Side-chain requirements of a minibinder against UPF0246 protein DXU93_07730

The site on UPF0246 protein DXU93_07730, from Bacteroidota, poses a problem of mixed chemistry. Methionine, isoleucine and tyrosine side chains share the surface with lysines, arginine and glutamates, so a binder has to cover nonpolar groups while accommodating charges of both signs.

Target sequence: MKILLSPAKSLDYDQNINTPFTSEAHFLKEADYLAKKLQKMSKKKLGQLMHISESLSDLNHDRYQNWEAPTTLNENSKPAATVFTGEVYKGLDVSTFSDKDFENAQKDLLLLSGLYGVLKPMDLMYPYRLEMGTKWNVTPKKKNLYDYWGNKIAKFINEETKDDEVIVNLASNEYYKAVDKKTLKARVITPVFKDLKGDKFKVIMMYAKHARGAMARDIIQNQYQNIEDLKGYNVDGYTYNEEMSSENEWFFVR

Starting binder, 64 residues: MAERFKAMTIEELARFVLANGRFSEASRVALKELRRRLPEEKGIEVLDSPDVLDDVLDFARELV

Backbone model:
Amino acid sequence: MKILLSPAKSLDYDQNINTPFTSEAHFLKEADYLAKKLQKMSKKKLGQLMHISESLSDLNHDRYQNWEAPTTLNENSKPAATVFTGEVYKGLDVSTFSDKDFENAQKDLLLLSGLYGVLKPMDLMYPYRLEMGTKWNVTPKKKNLYDYWGNKIAKFINEETKDDEVIVNLASNEYYKAVDKKTLKARVITPVFKDLKGDKFKVIMMYAKHARGAMARDIIQNQYQNIEDLKGYNVDGYTYNEEMSSENEWFFVR
Amino acid sequence: MAERFKAMTIEELARFVLANGRFSEASRVALKELRRRLPEEKGIEVLDSPDVLDDVLDFARELV
Repeated sequence: MKILLSPAKSLDYDQNINTPFTSEAHFLKEADYLAKKLQKMSKKKLGQLMHISESLSDLNHDRYQNWEAPTTLNENSKPAATVFTGEVYKGLDVSTFSDKDFENAQKDLLLLSGLYGVLKPMDLMYPYRLEMGTKWNVTPKKKNLYDYWGNKIAKFINEETKDDEVIVNLASNEYYKAVDKKTLKARVITPVFKDLKGDKFKVIMMYAKHARGAMARDIIQNQYQNIEDLKGYNVDGYTYNEEMSSENEWFFVR
Repeated sequence: MAERFKAMTIEELARFVLANGRFSEASRVALKELRRRLPEEKGIEVLDSPDVLDDVLDFARELV
């Protein structure tokens, strides 16, 4: 099965997690084009575009000024899965990955990105900030990043997906919207994580993000062979709830 | 100021925040109101954390 995750806004290039190998992002030319357009923007324009603080504007202006398309491992070019932080990536926790887990993740896991389109876990990544939903007229004909990426991400996923393989969508809607559904061939299952709060099940955003990462880890480390194995998922007290679930939206509650 | 935002729909709040940035006083009040409405209107709760406003803003992008 294939797994989709969102990126994180926060990055940490000092984690120093070793991987058995590295790879080059598939859409590196497309990423380079975007990065060079962002490189031309002032600190003020970047801050306005991305709705970020002055300090984050300074950081990201410096990042884009020093942009080099990442092709070799170095202090500013590291495997994507080892540098994303935040709750999803705390749940994924690649510090627990063996070399075999990384090899399996490279086959099974796809990380969505506004700048790179899609990354495999060990694709080299230069630090960036660009949310997929950013309000940005990329070109006169491409009015946002969804237009820019078009059906490219979905076509790549189709090429990486075996016949009858199922996609487990653990990405946010902001990022999943970049996967053109008219082009995508595989069946998609979307897990939803809810916690009982009072007498109602609610999505608690922090716990749901962590659970998305933890489910991705569990699938990779236990090498689930069939989508129905997902119904046996039980990490952190979450269990499948058949009554709440539909054909393609599967609820896990605690 | 809070009374203004209490009269808006959740979609109107989302549009306001996305149009005005998140660091103005008005946008911060709108983000807090949006966060307050999410549990009842969408079944979503955003807990206190260093990322709380980023998470609410991300959800606002999904609404519009």

All structures here are models, and the effects on binding are computed from them rather than measured. Each variant is built on the reference, the best design so far, and compared with it. Residues belong to the binder unless marked as the target's.

1. E45->G/D55->E is computed to be unfavorable. In the reference, loop residue E45 forms a salt bridge with target K197 and main-chain hydrogen bonds with target V203 and M205, while D55 in helix 4 pairs with target K209. The variant cannot be placed reliably. Glycine may loosen the loop as well as remove a charge, but neither mutation is tested alone.

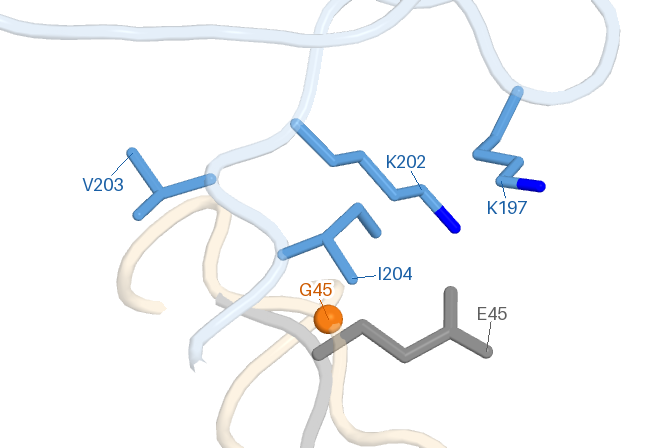
E45->G, with the old side chain in gray, the new residue in orange and target K197, K202, V203 and I204 in blue. Only one of the repeated predictions is pictured each time, with dashes for its possible hydrogen bonds; a bond that most other predictions lack is treated as absent in the text.

2. L47->I leaves predicted binding essentially unchanged. This loop leucine rests against target I204 and Y207, and isoleucine keeps both while also reaching target M206. The patch seems to accept either aliphatic shape, and L47 stays.

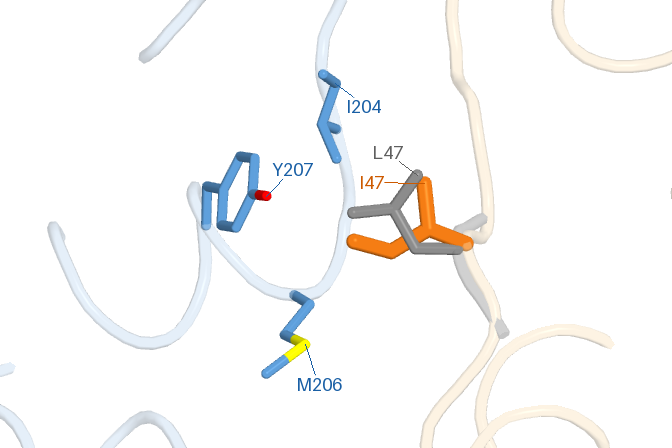
L47->I beside target I204, M206 and Y207.

3. With P39->F/L57->Y, predicted binding is improved. P39 in helix 3 only grazes target K202, as L57 in helix 4 does target H51, and the aromatic replacements lie against those same residues. E62 also gains a hydrogen bond to target S172, while D55 loses its salt bridge. Fuller packing may explain the gain, though the two contributions are not separated. Both mutations enter the reference.

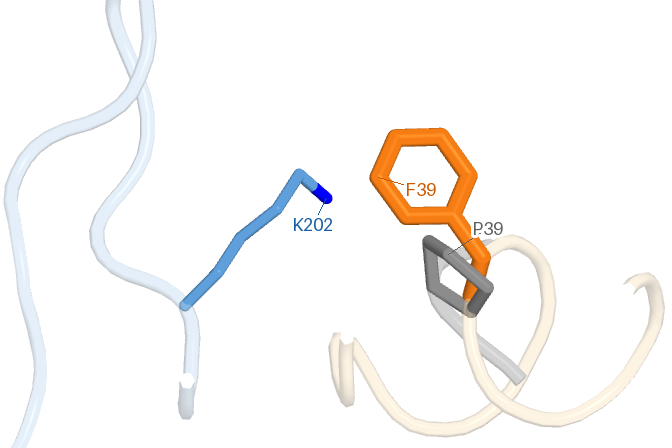
P39->F beside target K202.

4. Predicted binding is about unchanged by N20->K. Asparagine and lysine at this helix 2 position both make only marginal contact with target H51, so the added charge appears to find no partner. N20 is retained.

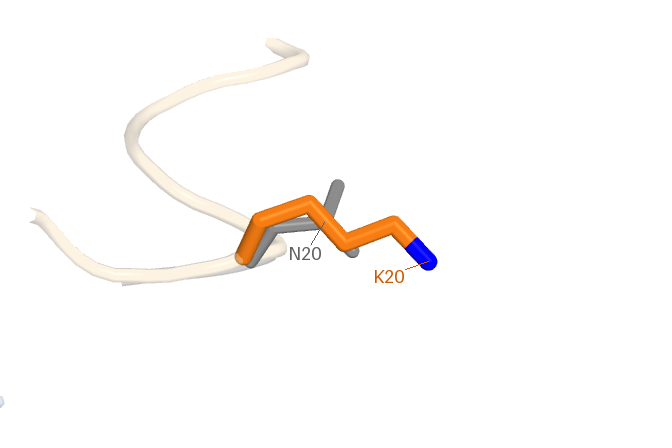
N20->K, with no target residue near enough to be drawn.

5. R22->Y/F39->Y reduces predicted binding. In the reference, loop residue R22 donates a hydrogen bond to the backbone of target H51, and F39 leans on target K202. The variant has no dependable binding geometry, so its contacts are unknown. Losing the arginine's bond is a plausible cost, but either tyrosine could be responsible.

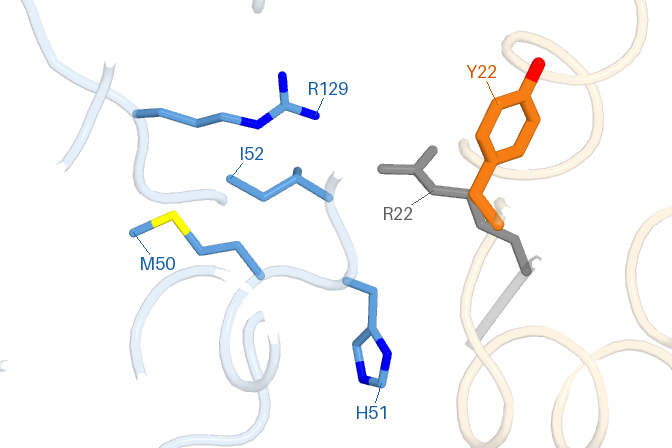
R22->Y near target M50, H51, I52 and R129.

6. F39->V is computed to be strongly unfavorable. The ring that lies against target K202 is removed, and the modelled complex becomes too uncertain to show what replaces it. Lost packing is one possible cause. Another is that valine, which branches close to the backbone, sits poorly in helix 3.

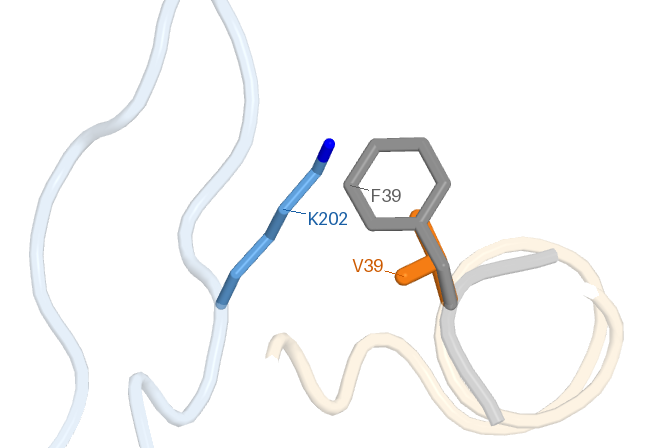
F39->V beside target K202.

7. F59->A is computed to be favorable and joins the reference. F59 in helix 4 presses against target M205, which alanine hardly reaches. I44 now contacts that methionine, and R22 gains a salt bridge with target E131 and a hydrogen bond to the backbone of target M50. The smaller residue may let the binder settle differently on the site.

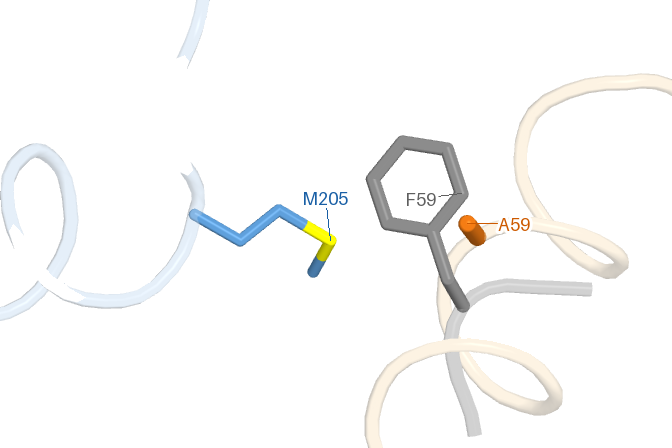
F59->A beside target M205.

8. With R22->E/E45->R, predicted binding is greatly reduced. The reference pairs R22 with target E131 and E45 with target K197, so each reversal would put like charges together. Repulsion is a reasonable inference, but the variant yields no trustworthy complex and the loss cannot be divided between the mutations.

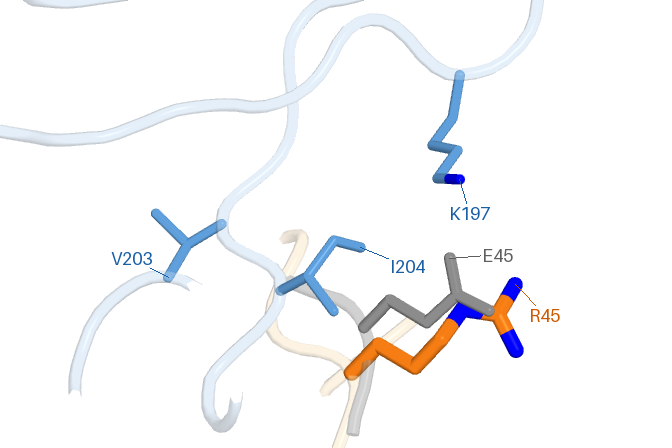
E45->R near target K197, V203 and I204.

9. L47->E/D58->E is computed to be unfavorable. L47 covers target I204, M206 and Y207, whereas glutamate loses the tyrosine. In helix 4, E58 keeps the salt bridge that D58 makes with target K9 and adds one with target K209. A carboxylate on the nonpolar patch therefore looks the likelier cost, although it is not isolated.

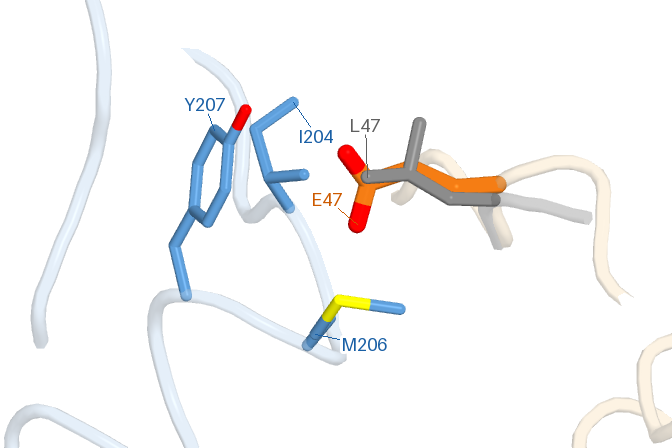
L47->E beside target I204, M206 and Y207.

10. Predicted binding is reduced by R22->D. Arginine bonds to the backbone of target M50 and H51 and pairs with target E131, while aspartate holds no lasting contact. R61 also loses its salt bridge with target E131. Although target K9 and R129 put positive charge nearby, reach and hydrogen-bond donation seem to matter more here.

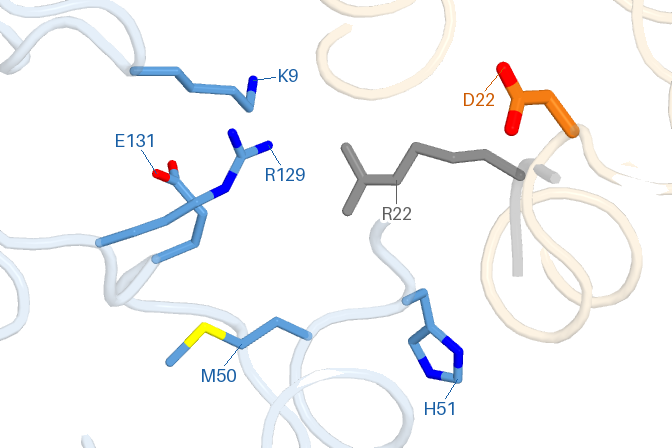
R22->D among target K9, M50, H51, R129 and E131.

11. F23->I is computed to be roughly neutral. The loop phenylalanine spans target H51, I52 and S53, and isoleucine touches only target I52. That nonpolar contact may be most of what the position supplies. F23 stays.

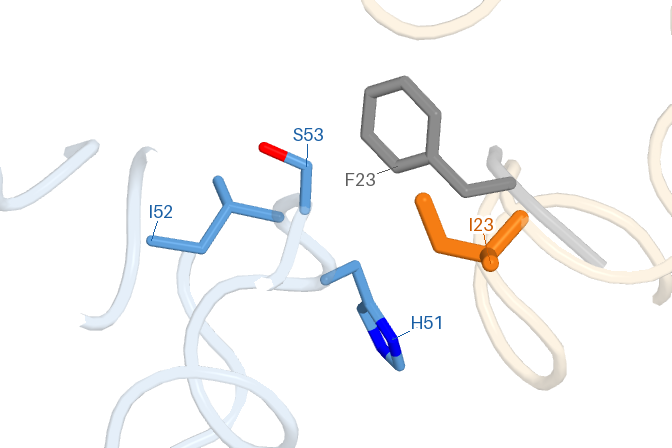
F23->I beside target H51, I52 and S53.

12. For F23->Y/L47->D, predicted binding is reduced. Tyrosine keeps the contacts of F23, but aspartate gives up target I204 and Y207 and retains only target M206. I44 and V46 also come away from target M205. As in variant 9, the pattern suggests that an acid suits position 47 poorly, though a second mutation is again present.

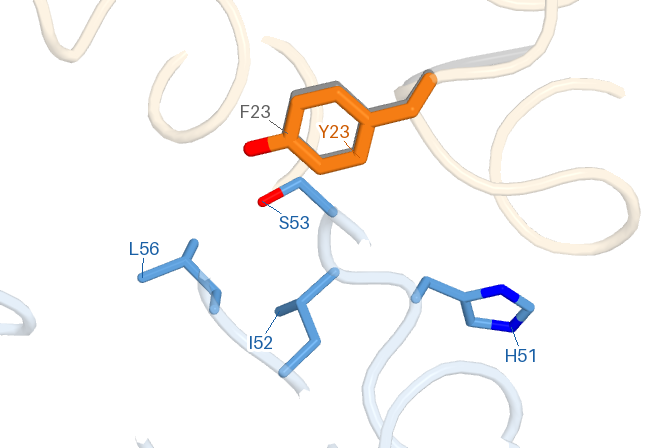
F23->Y near target H51, I52, S53 and L56.

13. F39->A improves predicted binding and is carried forward. Alanine gives up the ring's contact with target K202 and makes no persistent one of its own, while E45 switches its salt bridge from target K197 to target K202. The ring is thus dispensable, and the result in variant 6 more likely reflects valine's branched shape, since alanine is smaller still but well suited to a helix.

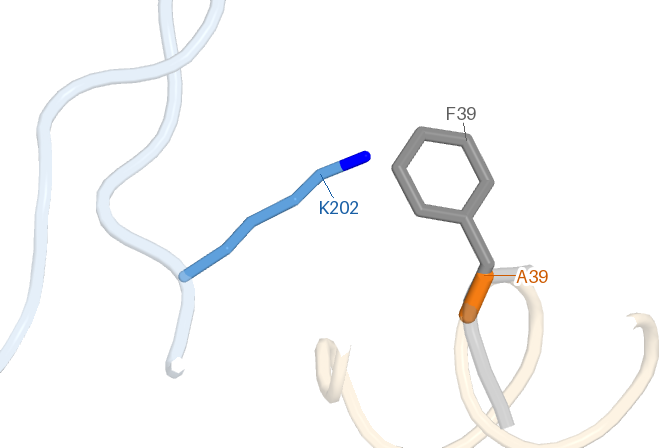
F39->A beside target K202.

14. After I44->W, predicted binding is essentially unchanged. In this loop, tryptophan keeps the isoleucine's contact with target M205 and extends to target V203. However, V46 leaves target M205, and R22 loses its bonds to target M50 and E131. Gains and losses may cancel, and I44 stays.

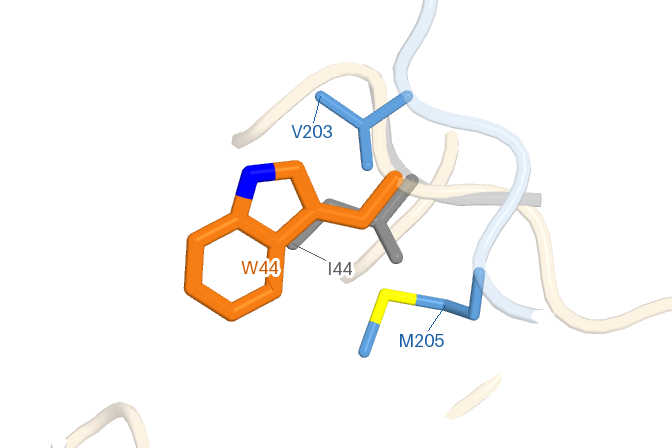
I44->W beside target V203 and M205.

15. R61->E is computed to be highly unfavorable. From helix 4, arginine lies against target G133 and forms salt bridges with target E131 and E174. Glutamate still touches target E174 but places a negative charge close to both acids. Exchanging attraction for repulsion probably accounts for the large loss.

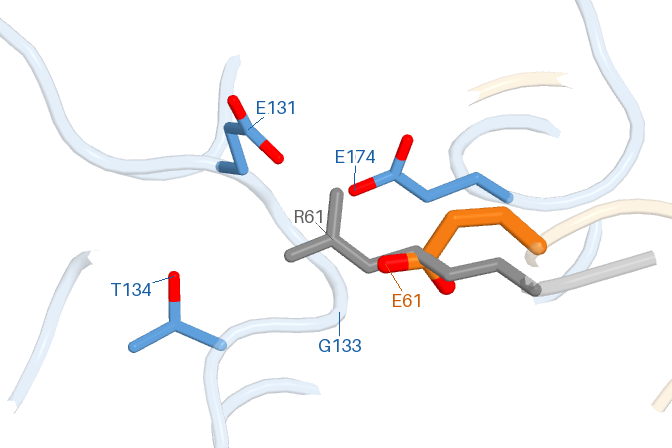
R61->E among target E131, G133, T134 and E174.

16. G21->S/R61->H leaves predicted binding about the same. In the loop, G21 scarcely meets target H51, whereas the backbone of S21 hydrogen-bonds to it. H61 lacks the arginine's salt bridges but touches target E174 and bonds through its backbone to target N173. New salt bridges from D54 to target K9 and from D58 to target K209 may help compensate. Neither mutation is kept.

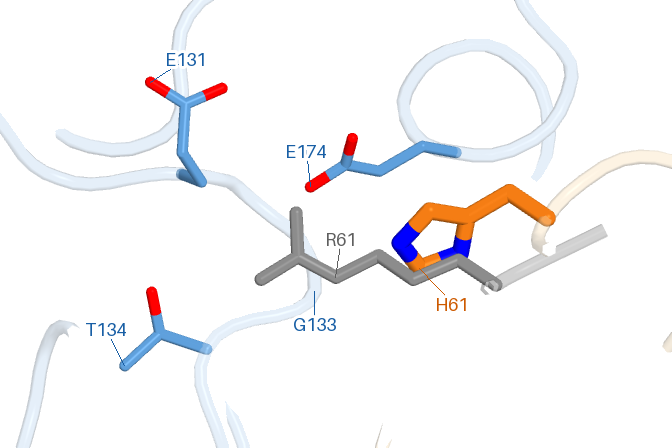
R61->H among target E131, G133, T134 and E174.

17. V46->F/A59->F is computed to be favorable, and both mutations are kept. Loop residue 46 contacts target M205 before and after, and the restored F59 closes on the same methionine. E45 regains target K197, and E62 its hydrogen bond to target S172. Aromatic rings generally pack well around methionine sulfur. Since alanine is preferred at 59 in variant 7, the gain may come from F46 or from the two rings together.

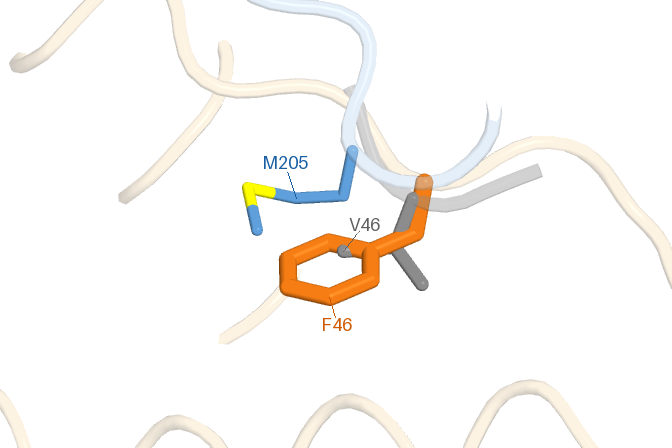
V46->F beside target M205.

Variant 17 is the best design overall, with predicted binding greatly improved over the start. Its net mutations are P39->A/V46->F/L57->Y.

Final binder sequence: MAERFKAMTIEELARFVLANGRFSEASRVALKELRRRLAEEKGIEFLDSPDVLDDVYDFARELV

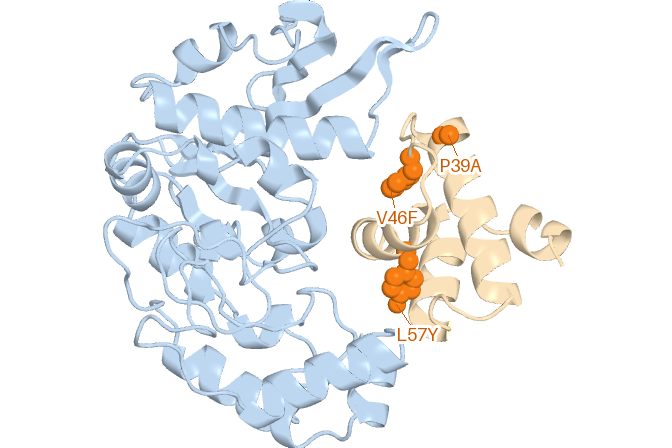
The final complex, with the target in pale blue, the binder in pale orange and side chains that differ from the start as orange spheres.

The predictions favor a binder that lays a loop along target V203 to Y207, held by main-chain hydrogen bonds from G43 and E45. The acid at 45 pairs with target K197 and K202, leucine or isoleucine at 47 covers target I204, M206 and Y207, and nonpolar residues surround target M205, with phenylalanine at both 46 and 59 in the best design. Around target H51 and I52, the preferred set is arginine at 22, a hydrophobic residue at 23 and tyrosine at 57, the last never tested alone. Helix 4 supplies an acid at 58 for target K9, arginine at 61 for target E131 and E174, and hydrogen bonds from E62 to target S172 and its neighbors. Histidine at 61 is tolerated alongside S21, and alanine is the best residue tried at 39.

The predictions disfavor acids at 22 and 61 and valine at 39. On the weaker evidence of paired mutations, they also argue against an acid at 47 and against glycine or arginine at 45. Added bulk alone does not reliably improve predicted binding.